Target, universal stress protein A from Chloroflexota: MFKRILVALDGSTHSQRSFEYAKDLTLKYSAQLVLIHAFGPIPRELGSPIIEQIEAHAVEEGRRIVEQAQAQLANMNLNVTTEILEGPAAEAILRTAETYTCDLIVLGSRGLGTFEGLLLGSVSNTVLQHAKIPVLIVK

Starting binder, a 114-residue nanobody (VHH): QVQLQESGGGLVQAGGSLRLSCAASGSLADFEFMGWYRQAPGKQREFVAISLKSPTYYAGSVKGRFTISRDNAKNTVYLQMNSLEPEDTAVYYCNVFRRGRLYWGQGTQVTVSA

The predicted pose of the binder on its target:
């Protein structure tokens, strides 16, 4: 039985599908849901002020992604927590799952920027290799 | 590994135009952003233009004169440079950002004569 489910969002169709599965499982187990979006990290080589502009854009896009997911949960009486973090996505996902004591991680098989011929994106593969809890990969 | 090849540089008179191209060894859709920087003799490399998914940003000195664009079918990023001034003389570098790593091209020389 799952009590705290984490799902990672990046705005892709794979992410939307994984969110739908996480939503259904959360309802069925009466679990808590943690939504996470990770962006960056932003390379320092780019210099100021462009780094700050890219960061601001990334935060606003992350907010929009998370808010759209929250809107799909309206009227479902779910306990939802949201996180928008800068950093390598796999590390952010793993660390957030530990912080909230999640017992399931839900991911898409691929995300934005993944070549179509790949079975798993780099984030999904890294999370699978290092997670100490069940991981559900949604194709 | 991403490989980038710039082309289109050269000598042009002030007031003229050039279009720089940057061919990438991967789908442009896989890059979180792509851009152009330049380095003039005796100066540090400086920002010129950058393209995110939707917004573009330009250095103040080139805004209105330069346009960054992309052709996804050819996996190529362009920099259209109009109303060139001698101060635009530099080596122009393209870059792309993918999976936490920034890749740079080797650069193409642009020389604007008075």
């Amino acid at each position: 039985m799952f009590k705290r489910i984490l799902v990672a969002l990046d705005g892709s169709t794979h992410s939307q599908r994984s969110f739908e599965y996480a939503k259904d499982l959360t309802l069925k187990y009466s679990a808590q849901l943690v939504l996470i979006h990770a962006f960056g990290p932003i390379p320092r080589e780019l210099g100021s002020p462009i780094i700050e502009q890219i960061e601001a854009h990334a935060v606003e896009e992350g907010r929009r992604i998370v808010e759209q997911a929250q809107a799909q949960l309206a009227n479902m009486n779910l306990n939802v927590t949201t996180e928008i973090l800068e950093g390598p996505a796999a590390e952010a996902i793993l660390r957030t799952a530990e912080t909230y004591t999640c017992d399931l991680i839900v991911l898409g098989s691929r995300g934005l920027g993944t070549f179509e011929g790949l079975l798993l994106g780099s984030v999904s593969n890294t999370v699978l290799q290092h997670a100490k809890i069940p991981v559900l990969i949604v194709k | 590994q991403v490989q980038l090849q710039e082309s289109g540089g050269g000598l042009v008179q002030a007031g003229g135009s050039l279009r720089l191209s940057c061919a990438a060894s991967g789908s442009l859709a896989d890059f979180e952003f792509m851009g152009w920087y330049r380095q003039a003799p005796g100066k540090q490399r400086e920002f010129v233009a950058i393209s995110l998914k939707s917004p573009t940003y330009y250095a103040g000195s080139v805004k209105g004169r330069f346009t960054i664009s992309r052709d996804n079918a050819k996996n190529t990023v362009y920099l259209q440079m109009n109303s060139l001034e001698p101060e635009d003389t530099a080596v122009y570098y393209c870059n792309v950002f993918r999976r936490g790593r920034l890749y740079w091209g080797q650069g193409t020389q642009v020389t604007v004569s008075a």

The site comprised the target's loop around P41 and P43 and the helical stretch running from E45 and L46 through I50, Q53 and I54 to H57. The starting nanobody engaged it with all three CDRs and with framework residues Y37, F47 and W104. Numbering is sequential along each chain and follows no antibody scheme.

All structures and effects on binding were computed, and none was measured. Each variant was built on, and compared with, the best design so far, called the incumbent.

## Variant 1: G100→L

G100→L was predicted to leave binding to the target unchanged. The CDR3 glycine had made no lasting contact, whereas leucine reached the target's P41. Leucine against a proline ring is a reasonable nonpolar pairing, but it brought no clear gain, and the starting design remained the incumbent.

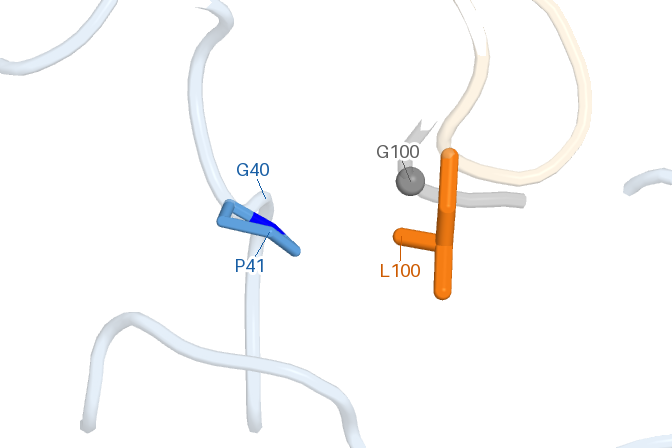
G100→L near target G40 and P41, with the old side chain in gray, the new one in orange and target residues in blue. The close-ups each come from a single predicted structure, whose polar contacts are dashed; the text counts only contacts that most of the models share.

## Variant 2: G100→L/R101→V

For G100→L/R101→V, predicted affinity was higher than the incumbent's. Leucine again met target P41, while neither arginine nor valine at the next CDR3 position touched the target consistently. Binder F33 lost target I54, and binder R98 lost target F115. Since leucine alone had been neutral, R101→V made the difference in this pairing, though the contacts did not show how. Both edits were kept.

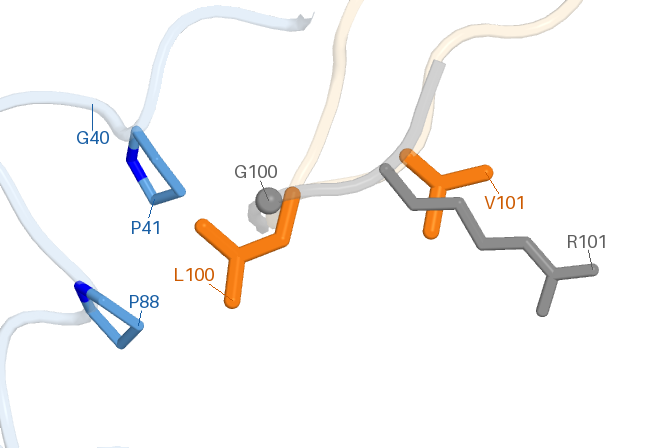
G100→L/R101→V with target G40, P41 and P88.

## Variant 3: F97→P/L102→E

The F97→P/L102→E change was predicted to hurt binding severely. In CDR3, F97 had rested on target P43, and L102 on P43, E45 and L46. The variant had no reliable binding position. Proline could have distorted the loop, and glutamate would have put a negative charge near target E45, but their effects could not be separated. Both were dropped.

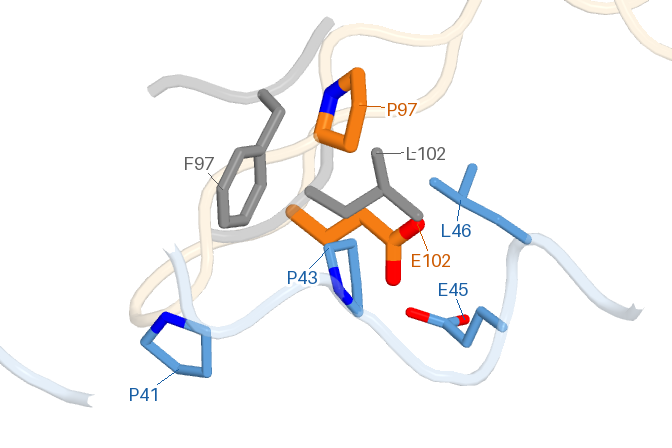
F97→P/L102→E laid onto the earlier design's pose, with target P41, P43, E45 and L46.

## Variant 4: P55→Q/L100→I

With P55→Q/L100→I in place, modelled binding was weaker than the incumbent's. The CDR2 proline had sat against target H57, which glutamine only grazed, while isoleucine in CDR3 kept the P41 contact. Binder F33 and I50 gained target I54 as binder L52 lost it, and binder W104 gained a hydrogen bond to target E45. Looser contact with H57 may have contributed, but neither edit was isolated or kept.

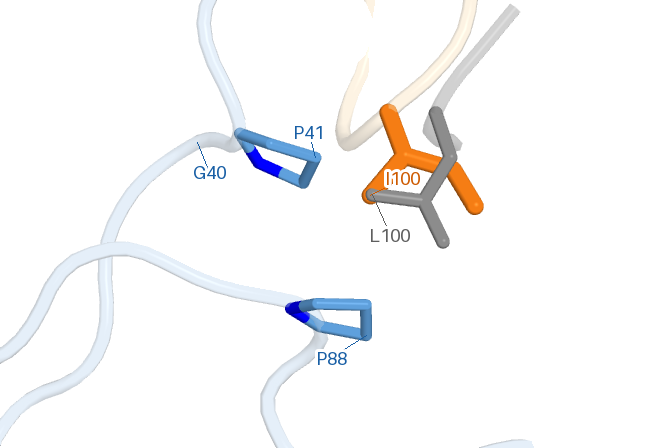
L100→I with target G40, P41 and P88.

## Variant 5: F33→Y/L102→M

F33→Y/L102→M greatly weakened predicted binding. F33 in CDR1 had shared target P43 and L46 with L102, and with both replaced the complex could not be modelled with confidence. A hydroxyl on this nonpolar patch, or methionine's longer and more flexible chain, might have been responsible. The incumbent stood.

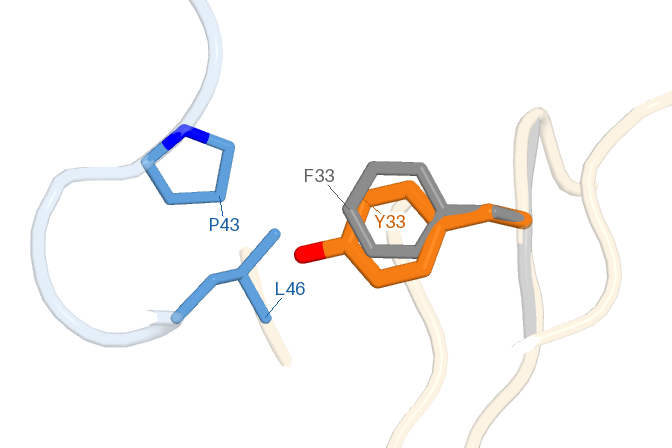
F33→Y laid onto the earlier design's pose, with target P43 and L46.

## Variant 6: L52→F

The L52→F variant had lower computed affinity than the incumbent. The CDR2 leucine had lain against I54 and H57 on the target helix. Phenylalanine preserved the nonpolar character but yielded no dependable pose, so there were no new contacts to explain the loss. Leucine stayed.

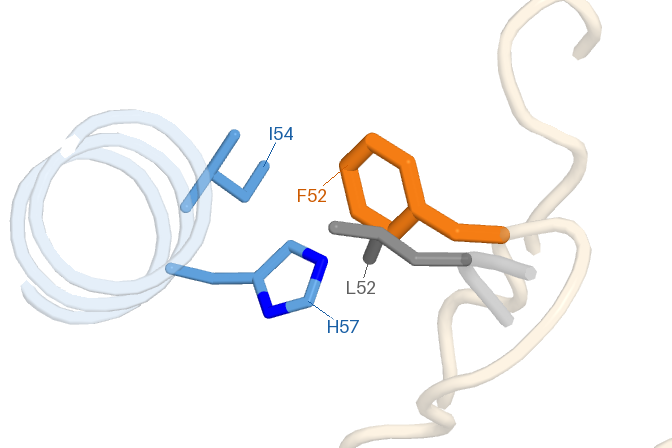
L52→F with target I54 and H57.

## Variant 7: F33→L

The F33→L change helped binding in the prediction. Phenylalanine in CDR1 had touched target P43 and L46, and leucine kept only L46. Meanwhile, binder I50 and Y57 both gained contact with target I54. The smaller side chain may have let CDR2 settle closer to the helix, outweighing the lost proline contact. This variant became the incumbent.

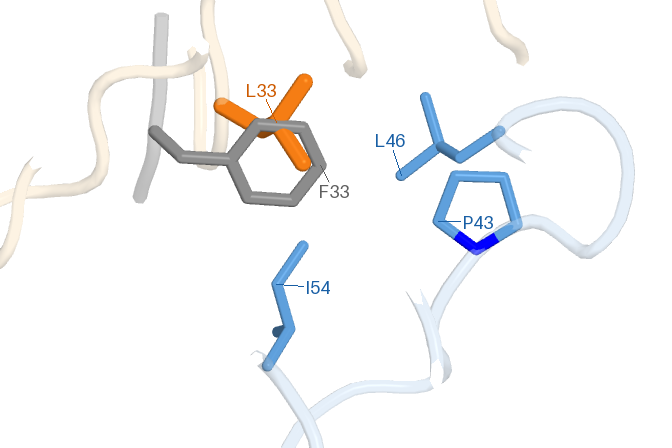
F33→L with target P43, L46 and I54.

## Variant 8: L102→Y

With L102→Y, binding was expected to be far weaker than the incumbent's. Leucine had fitted against target P43, E45 and L46, whereas the tyrosine variant could not be placed reliably. The long, flat ring probably did not suit the space that leucine filled, and the edit was discarded.

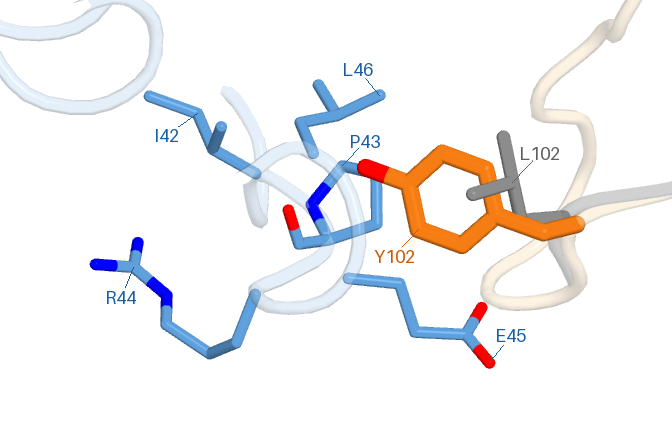
L102→Y laid onto the earlier design's pose, with target I42, P43, R44, E45 and L46.

## Variant 9: L52→I/F97→W/L100→V

L52→I/F97→W/L100→V weakened modelled binding. Isoleucine kept leucine's contact with target I54. Tryptophan spread from target P43 across G40, P41 and I42, while the shorter valine held P41 but lost P88. Binder I50 came away from target L46 and I54, and binder Y57 from I54. Wider coverage of the loop apparently did not repay these losses, and none of the edits was retained.

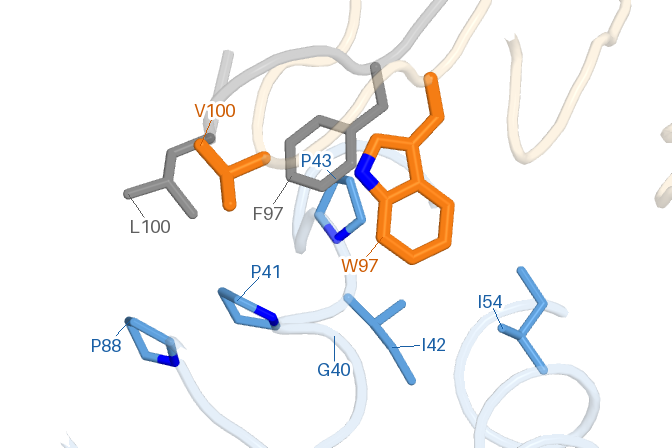
F97→W/L100→V with target G40, P41, I42, P43, I54 and P88.

## Variant 10: Y57→L

For Y57→L, predicted affinity was similar to the incumbent's. The CDR2 tyrosine had covered target I50, Q53 and I54. Leucine kept I50 and Q53, and binder I50 lost touch with target I50. A nonpolar side chain without a ring thus seemed adequate on this face of the helix, but tyrosine stayed.

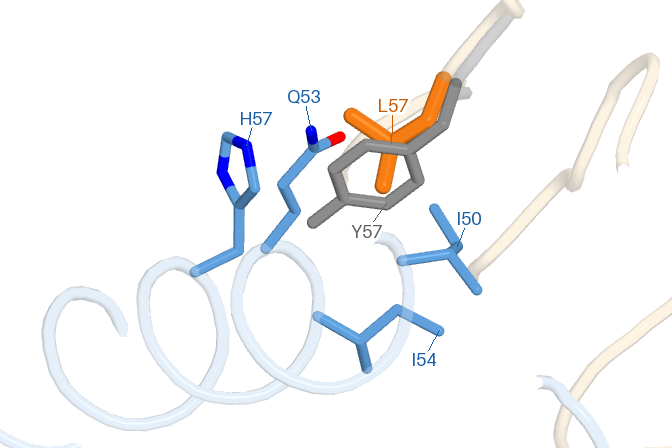
Y57→L with target I50, Q53, I54 and H57.

## Variant 11: N95→R

The N95→R change was computed to hurt binding badly. Asparagine, at the base of CDR3, had only brushed target L46, and the arginine variant produced no credible pose. A long, charged side chain probably could not be accommodated beside that leucine, despite the nearby acidic E45. It was not kept.

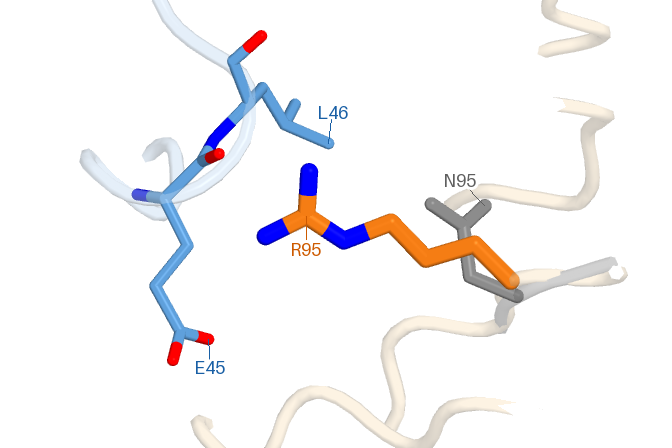
N95→R laid onto the earlier design's pose, with target E45 and L46.

## Variant 12: L102→V

With L102→V, predicted binding fell far below the incumbent's. No trustworthy arrangement emerged to replace leucine's fit against target P43, E45 and L46. Valine is also nonpolar, but it is shorter and branches closer to the backbone, which suggested that this CDR3 position depended on shape. Leucine stayed.

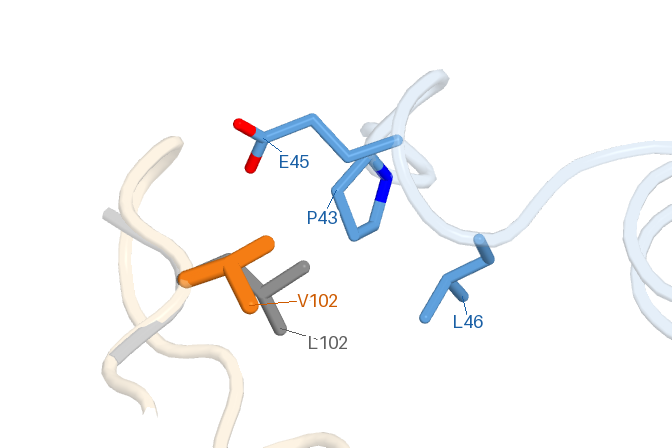
L102→V laid onto the earlier design's pose, with target P43, E45 and L46.

## Variant 13: Y57→F

Y57→F strengthened predicted binding. Phenylalanine kept tyrosine's contacts with target I50, Q53 and I54 and added H57, although binder I50 lost target I50. Removing the hydroxyl may have let the ring lie more snugly along the helix, giving a reach that leucine had lacked. The edit was carried forward.

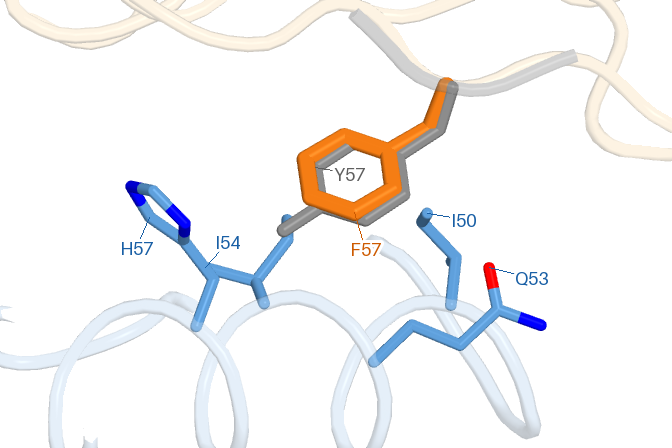
Y57→F with target I50, Q53, I54 and H57.

## Variant 14: D30→G/P55→G/F97→Y

The D30→G/P55→G/F97→Y variant had about the same computed affinity as the incumbent. In CDR1, glycine gave up aspartate's marginal contact with target F115. In CDR2, glycine only skimmed target H57 where proline had rested on it, but binder S54 gained hydrogen bonds to that histidine. Tyrosine in CDR3 kept target P43 and added a hydrogen bond to the P41 backbone. Gains and losses may have cancelled, and the incumbent stood.

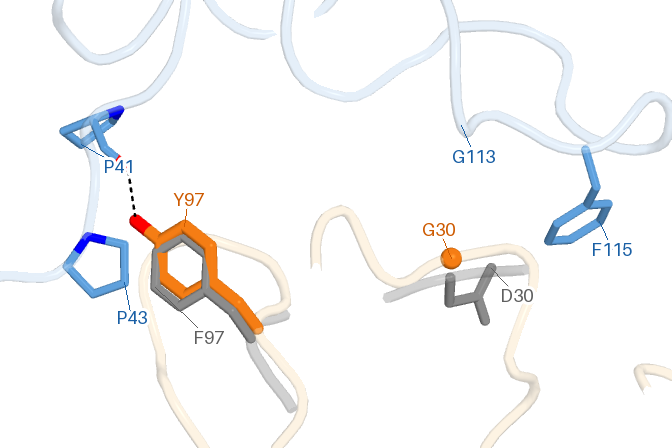
D30→G/F97→Y with target P41, P43, G113 and F115.

## Variant 15: L102→F

The L102→F change was predicted to hurt binding heavily. Phenylalanine touched the same target residues as leucine: P43, E45 and L46. However, binder I50 lost target L46 and I54 and met target I50 instead. The ring may have shifted the nanobody on the helix, so retaining the local contacts did not ensure the same fit. The edit was dropped.

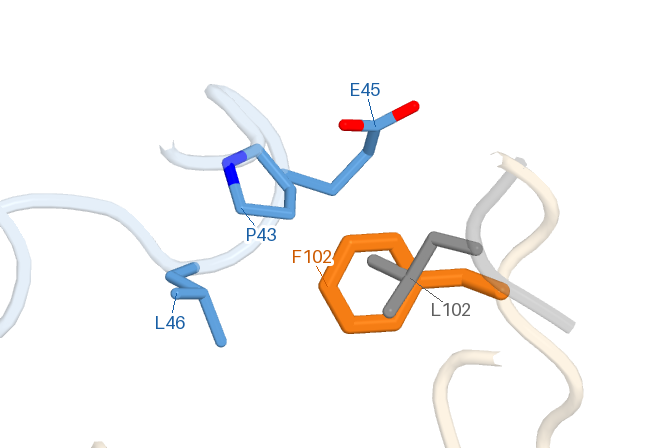
L102→F with target P43, E45 and L46.

## Variant 16: L52→Y/P55→A/F97→Y

With L52→Y/P55→A/F97→Y in place, modelled binding was stronger than the incumbent's. Binder L52 had by then only grazed target I54 and H57, whereas Y52 lay against both and reached I42 and A58, bridging loop and helix. Alanine preserved proline's H57 contact, Y97 kept P43 and again hydrogen-bonded to the P41 backbone, and binder K53 gained a salt bridge with target E61.

No single edit could be credited. Phenylalanine at 52 had fared worse in an earlier background, so the hydroxyl or the surrounding edits may have mattered. All three edits were kept.

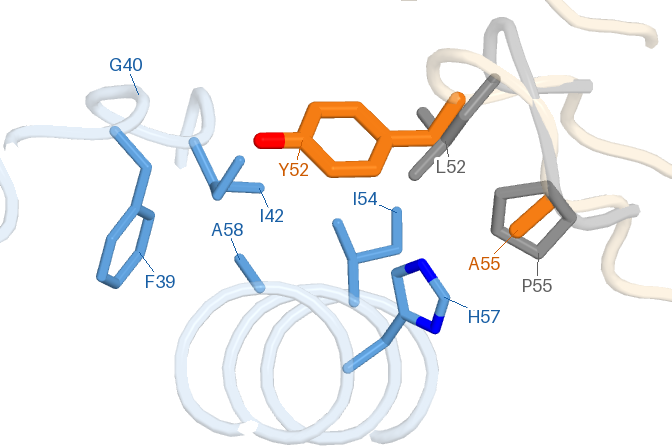
L52→Y/P55→A with target F39, G40, I42, I54, H57 and A58.

## Variant 17: F57→H/Y97→A/L100→N

F57→H/Y97→A/L100→N sharply weakened predicted binding. Histidine kept target I50, Q53 and I54 but lost H57. Alanine still touched target P43 but could not hydrogen-bond to P41 as tyrosine had, and asparagine held P41 but lost P88. Binder Y52 gained a hydrogen bond to the target's G40 backbone while losing H57, and the K53 salt bridge disappeared. Smaller or more polar side chains probably loosened the hold on both loop and helix. The incumbent stood.

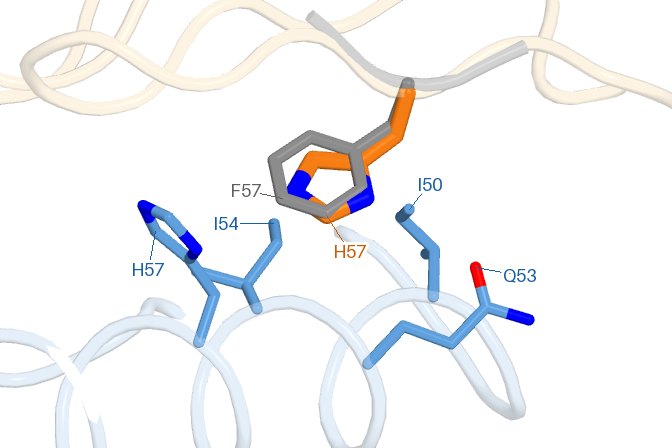
F57→H with target I50, Q53, I54 and H57.

## Final design

The best design was variant 16, carrying F33→L/L52→Y/P55→A/Y57→F/F97→Y/G100→L/R101→V. It was predicted to bind far better than the start, with moderate confidence in the modelled interface.

Final sequence: QVQLQESGGGLVQAGGSLRLSCAASGSLADFELMGWYRQAPGKQREFVAISYKSATFYAGSVKGRFTISRDNAKNTVYLQMNSLEPEDTAVYYCNVYRRLVLYWGQGTQVTVSA

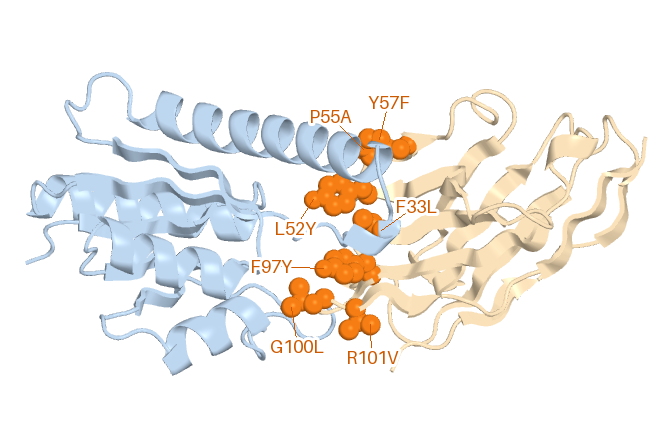
The whole final complex, with the target in pale blue, the binder in pale orange and side chains that differ from the start as orange spheres.

## What the target wanted

The predictions favored closely fitted nonpolar side chains around target L46 and I50. Binder L33, I50 and L102 surrounded L46, Y37 touched it and hydrogen-bonded to its backbone, and F47 covered target I50. Leucine was preferred to phenylalanine at 33, and position 102 appeared to need leucine specifically.

Further along the helix, phenylalanine was the best residue tried at binder position 57. Y52 and A55 worked as a set with Y97, accompanied by the salt bridge from binder K53 to target E61. At the target loop, the favored design offered Y97's hydroxyl to the P41 backbone and L100 to P41 and P88, with V101 helping for reasons the contacts left unclear.

The predictions argued against replacing L102, especially with tyrosine, phenylalanine or valine, and against arginine at 95, phenylalanine alone at 52, and smaller or more polar residues at 57, 97 and 100 together. They favored preserving the fit across both loop and helix over adding contacts in one place.